Side-chain substitutions in an antibody Fv against nucleoside 2-deoxyribosyltransferase

The target was nucleoside 2-deoxyribosyltransferase, an enzyme that transfers deoxyribose between nucleobases. Its sequence was: MSKIFIICPVRNASEESNAYIRGYVERLEERGHKVHWPMRDTKQDDPTGGLMVCRDNFEAILAADEVHIFWDPESRGSRFDGGMLFALLRLGYRKKIVFINDVRPTPGKSFENIFLAIAGGFDLSR

The starting Fv was: VH: EVQLVESGGGLVQPGGSLRLSCAASGFTFRIYRMNWVRQAPGKGLEWVGQIKIKLDNYTTHYAESVKGRFTISRDDSKNSLYLQMNSLKTEDTAVYYCAREEGGDGGSDYWGQGTTVTVSS VL: DIVMTQTPLSLSVTPGQPASISCKSSQSLLSYQGRTRLNWVLQKPGQSPQRLIYEASFLASGVPDRFSGSGSGTDFTLKISRVEAEDVGVYYCMQSLEGTTFGQGTKLEIK

The site combined a helical face, running from E16 through Y20 and Y24 to R27 and R31, with a strand and loop spanning V98 to P105. Binder residues are marked HC (heavy chain) or LC (light chain) and numbered sequentially along each chain; unmarked residues belong to the target. All structures and effects described here were computed, and none was measured experimentally.

The variant HC I31Y + G104V + D105Q was flagged for a large predicted loss of affinity relative to the start. HC I31 had rested against A19 and Y20, HC G104 had grazed Y20, Y24 and I100, and HC D105 had formed a salt bridge with R31. The variant could not be placed reliably, so crowding by the larger side chains was only a possible cause.

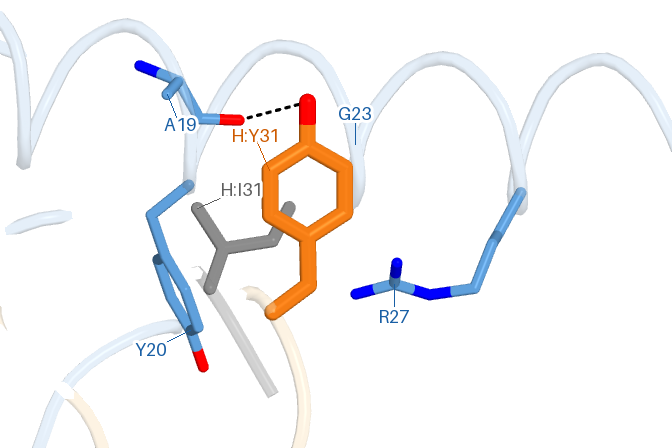
HC I31Y is shown beside A19, Y20, G23 and R27, with the old side chain gray, the new one orange and target residues blue. Here and below, any dashes link polar atoms that lie close in one sampled model; the description keeps to bonds found in a majority of the models.

The HC R33Y variant was expected to bind about as well as the starting design, which was retained. The salt bridge to D102 disappeared, and tyrosine found no lasting partner. In possible compensation, LC Q33 gained a hydrogen bond to D102, and the acidic HC D56 no longer lay near that carboxylate.

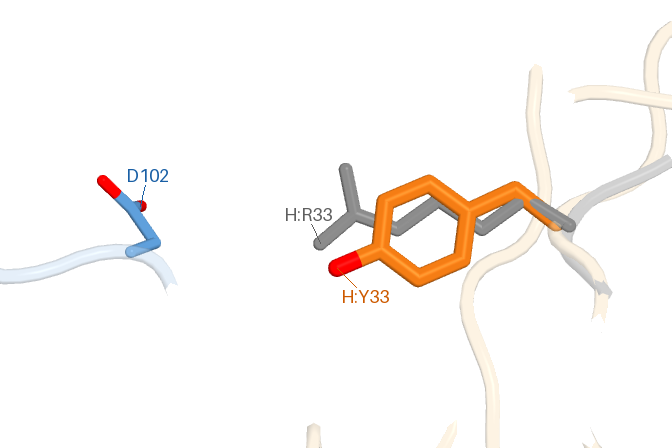
HC R33Y is shown with D102.

With LC Y32E, the modelled grip on the target was far looser. The tyrosine had lain against P105, and no dependable binding geometry emerged without it. A charged glutamate was probably a poor replacement for an aromatic face against proline.

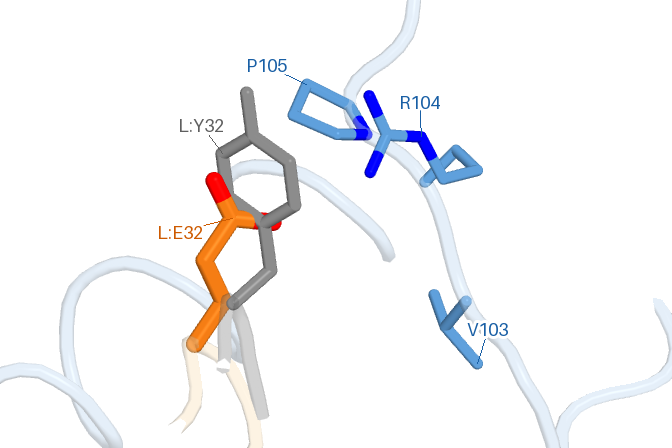
LC Y32E is shown beside V103, R104 and P105.

As a result of HC K54Y, predicted affinity fell sharply. Lysine had lain against E16, where a flexible, positive side chain suited the acidic surroundings. A rigid, neutral ring may have fitted badly, although the complex was too uncertain to show this.

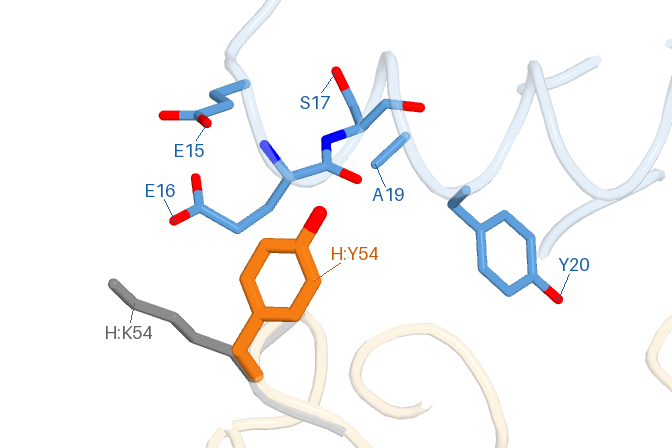
HC K54Y is overlaid on the earlier complex near E15, E16 and S17.

A large loss of affinity was predicted for HC L55V + HC E102R + LC Y54W, which had no reliable placement. HC L55 had nestled among E16, S17, Y20 and F70, HC E102 had paired with R27 and R31, and LC Y54 had hydrogen-bonded to R31. Charge reversal beside two arginines was a plausible cause, but was not tested alone.

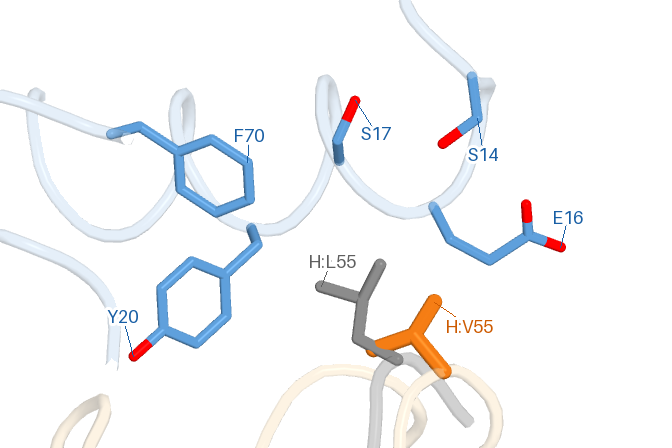
HC L55V is overlaid on the earlier complex near E16, S17, Y20 and F70.

The HC Y32H + HC L55Y + LC Q33M variant was expected to bind far more weakly than the start. Besides the leucine, it replaced a tyrosine hydrogen-bonded to R27 and a glutamine bonded to the V103 backbone. Methionine lacks the amide for that bond, but without a trustworthy structure the loss could not be apportioned.

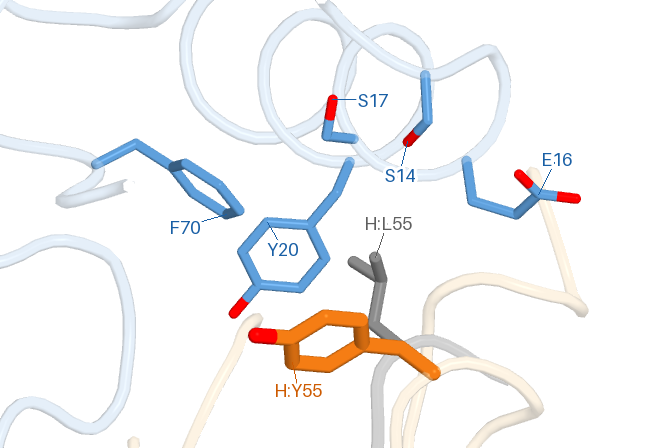
HC L55Y is overlaid on the earlier complex near E16, S17, Y20 and F70.

With HC G103P, the modelled grip became far tighter, making this the best design so far. Glycine's backbone hydrogen bond to R27 gave way to proline packing against Y20, and the HC G104 backbone gained a hydrogen bond to the same tyrosine. R27 lost its bond to HC Y32 but acquired a salt bridge with HC D109, although the positive HC R100 also came near. Proline may have both supplied a nonpolar surface and stiffened CDR-H3 in a suitable shape.

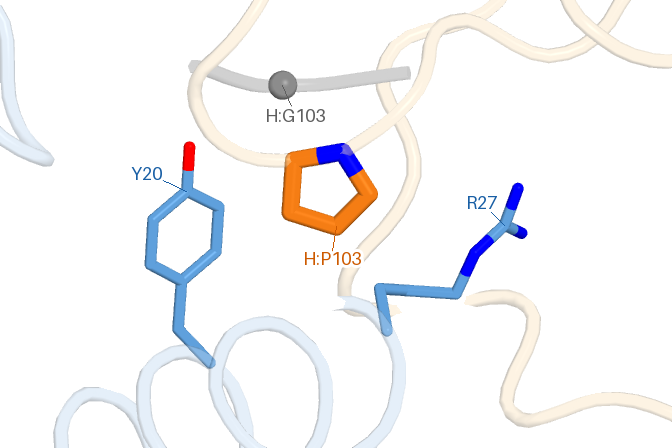
HC G103P is shown with Y20 and R27.

As a result of HC D56E + HC P103L + LC G99N, predicted affinity increased, and all three were carried forward. Leucine reached beyond Y20 to G23 and Y24, whereas HC E56 remained near the like-charged D102 and LC position 99 made no persistent contact before or after. Broader coverage of the helix may have outweighed the loss of the HC G104 hydrogen bond and of packing by HC K54 on E16 and LC R35 on Y24.

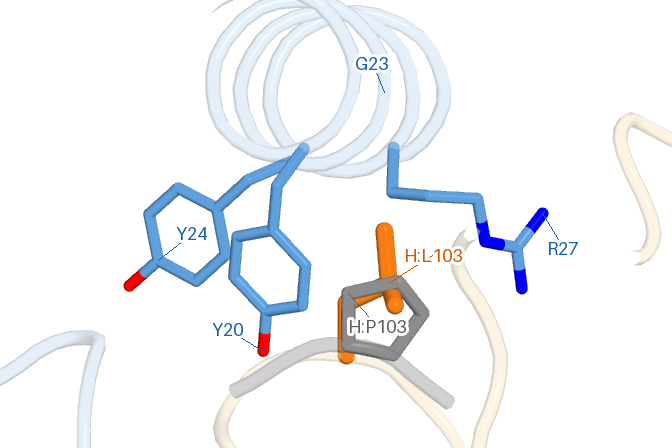
HC P103L is shown beside Y20, G23, Y24 and R27.

The reversion HC L103P was flagged for a predicted loss of affinity and was not kept. Contact with G23 and Y24 vanished, although the HC K54 and HC G104 contacts returned and HC R30 paired with E15. Leucine was thus preferred in this background, presumably for its longer nonpolar reach.

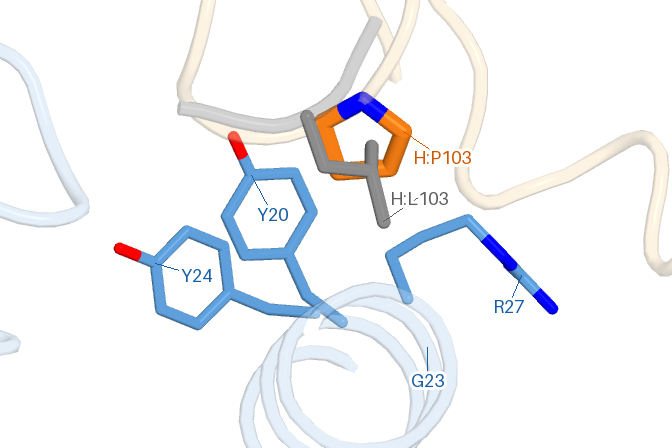
HC L103P is shown beside Y20, G23, Y24 and R27.

The HC E56D + L103P + D105V variant was expected to bind more strongly than the best design so far, and replaced it. Valine gave up the salt bridge to R31 and only brushed Y24 and R31, while HC D56 stayed near D102. Proline again covered just Y20, and the HC K54, HC G104 and LC R35 contacts were restored. Because proline alone had been unfavorable, the gain apparently depended on one or both accompanying substitutions. Removing HC D105 may have lowered the cost of stripping water from the loop, but the contacts did not settle this.

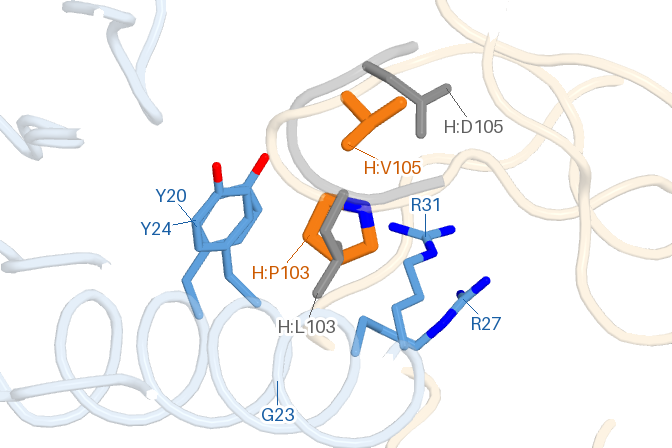
HC L103P + D105V is shown with Y20, Y24, R27 and R31.

With HC I31V, the modelled grip was looser. Valine still touched A19 and Y20, and HC R30 gained a salt bridge with E16, so the contacts offered no clear explanation. Isoleucine's additional carbon may have filled the space better.

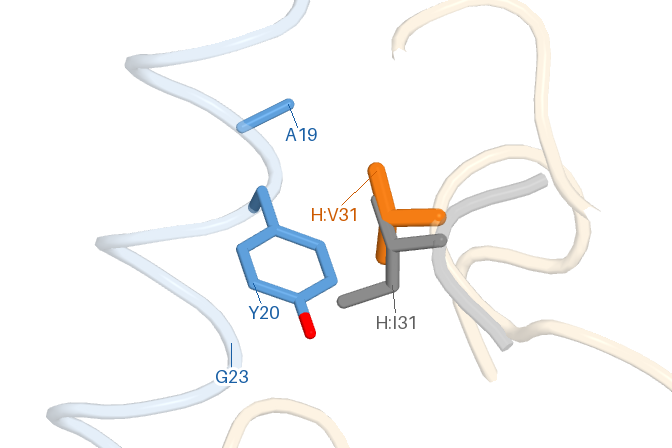
HC I31V is shown beside A19, Y20 and G23.

As a result of HC R33K + HC P103L + LC F58N, predicted affinity decreased. Lysine did not maintain the salt bridge to D102, which bonded to LC Q33 instead, and asparagine lost a glancing contact with K96. Leucine regained G23 and Y24, while LC R35 again lost its packing on Y24. Since losing that bridge had been tolerated earlier, and leucine had been helpful, no single cause could be assigned.

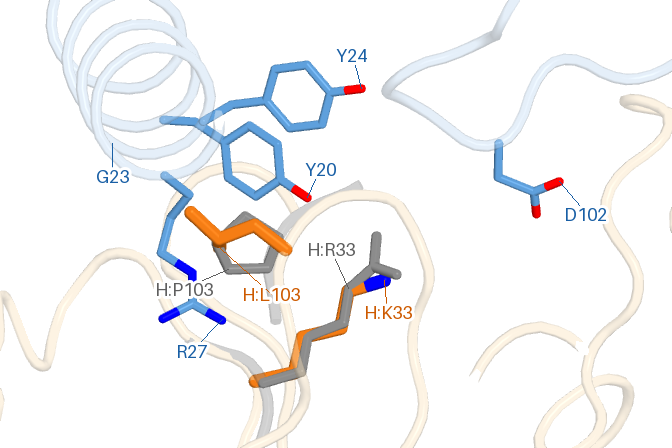
HC R33K + P103L is shown with Y20, G23, Y24 and D102.

A large loss of affinity was predicted for HC I31F + P103Y + G104W, and no credible complex was obtained. All three original residues had engaged Y20, two by packing and the glycine through its backbone. Three aromatic replacements probably overfilled this region.

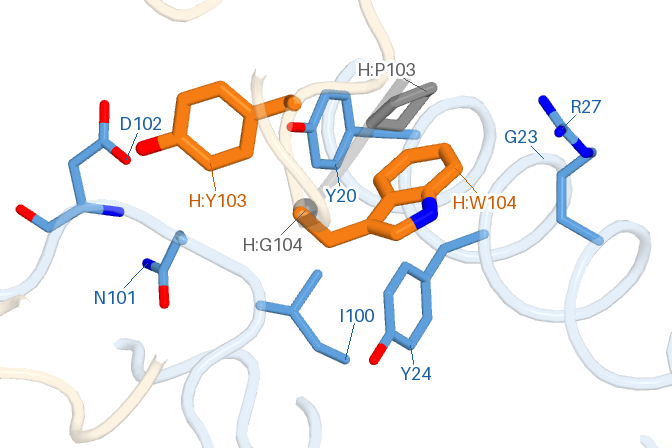
HC P103Y + G104W is overlaid on the earlier complex near Y20, Y24, R27 and I100.

The HC Y32T + R33N + L55Q variant was expected to bind far more weakly than the best design so far, and its orientation was unresolved. The original residues had supplied a marginal contact with R27, the bridge to D102 and packing against Y20 and F70, respectively. A polar amide may have been ill suited to those rings, although its effect was not isolated.

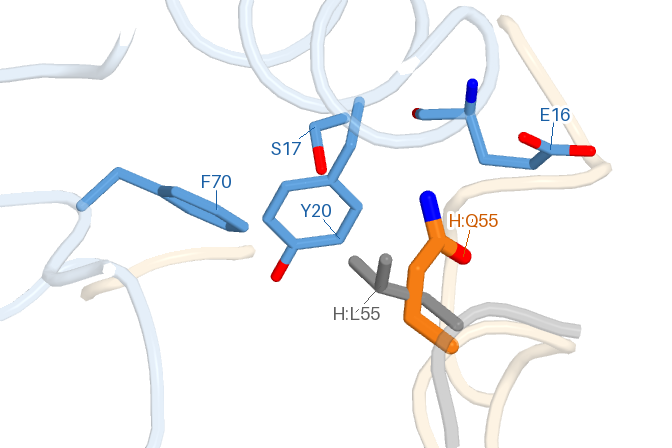
HC L55Q is shown beside E16, S17, Y20 and F70.

With LC Y32W + G34L + F58W, the modelled grip loosened. LC W32 kept the packing against R104 and P105, LC L34 made fuller contact with A119, and LC W58 lost the light touch on K96. Elsewhere, LC Q33 gained a hydrogen bond to D102 but lost its backbone pairing with F99, and the HC R33 salt bridge broke. The added bulk may have shifted CDR-L1 off the target's strand.

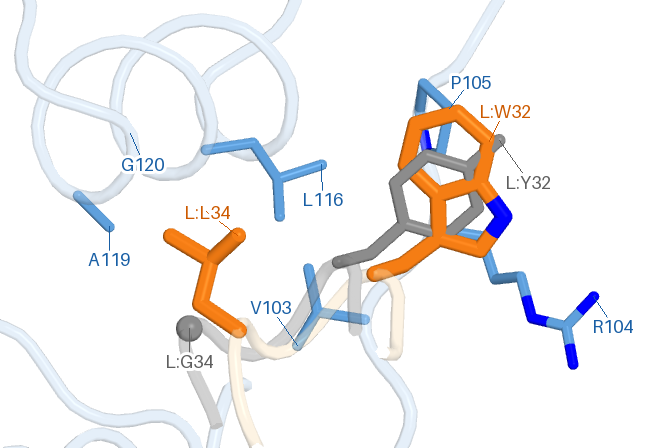
LC Y32W + G34L is shown with R104, P105, L116 and A119.

The best design overall carried HC G103P + HC D105V + LC G99N and was predicted to bind far more strongly than the start, through a confidently modelled interface. Its sequence was: VH: EVQLVESGGGLVQPGGSLRLSCAASGFTFRIYRMNWVRQAPGKGLEWVGQIKIKLDNYTTHYAESVKGRFTISRDDSKNSLYLQMNSLKTEDTAVYYCAREEPGVGGSDYWGQGTTVTVSS VL: DIVMTQTPLSLSVTPGQPASISCKSSQSLLSYQGRTRLNWVLQKPGQSPQRLIYEASFLASGVPDRFSGSGSGTDFTLKISRVEAEDVGVYYCMQSLENTTFGQGTKLEIK

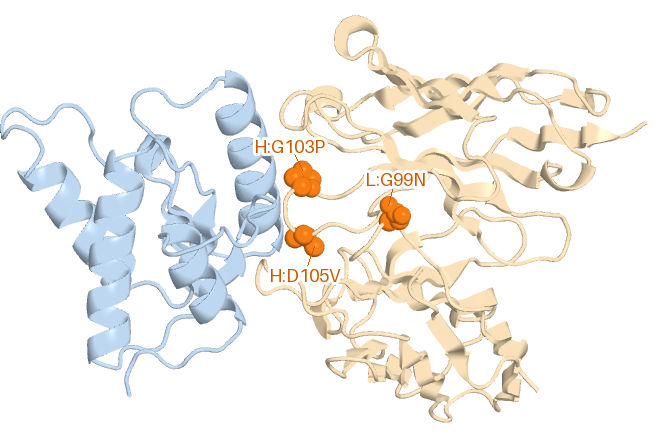
The whole final complex is shown with the target pale blue, the binder pale orange and side chains differing from the start as orange spheres.

Taken together, the predictions favored closely fitted nonpolar packing around Y20: isoleucine at HC 31, leucine at HC 55, and proline or, depending on background, leucine at HC 103, followed by glycine. Around this core, the best design held HC K54 against E16, HC E102 against R27 and R31, HC D109 against R27 and LC Y54 against R31. Salt bridges from HC 33 and HC 105 appeared dispensable. Along the strand and loop, the models favored tyrosine at LC 32 against P105, with LC Q33 and LC R35 bonding to the target backbone. They disfavored shortening HC I31, making LC 32 acidic or making HC 54 aromatic. On the weaker evidence of combined substitutions, they also argued against added bulk at HC 31, HC 104 or in CDR-L1, replacement of HC L55, and a positive charge at HC 102.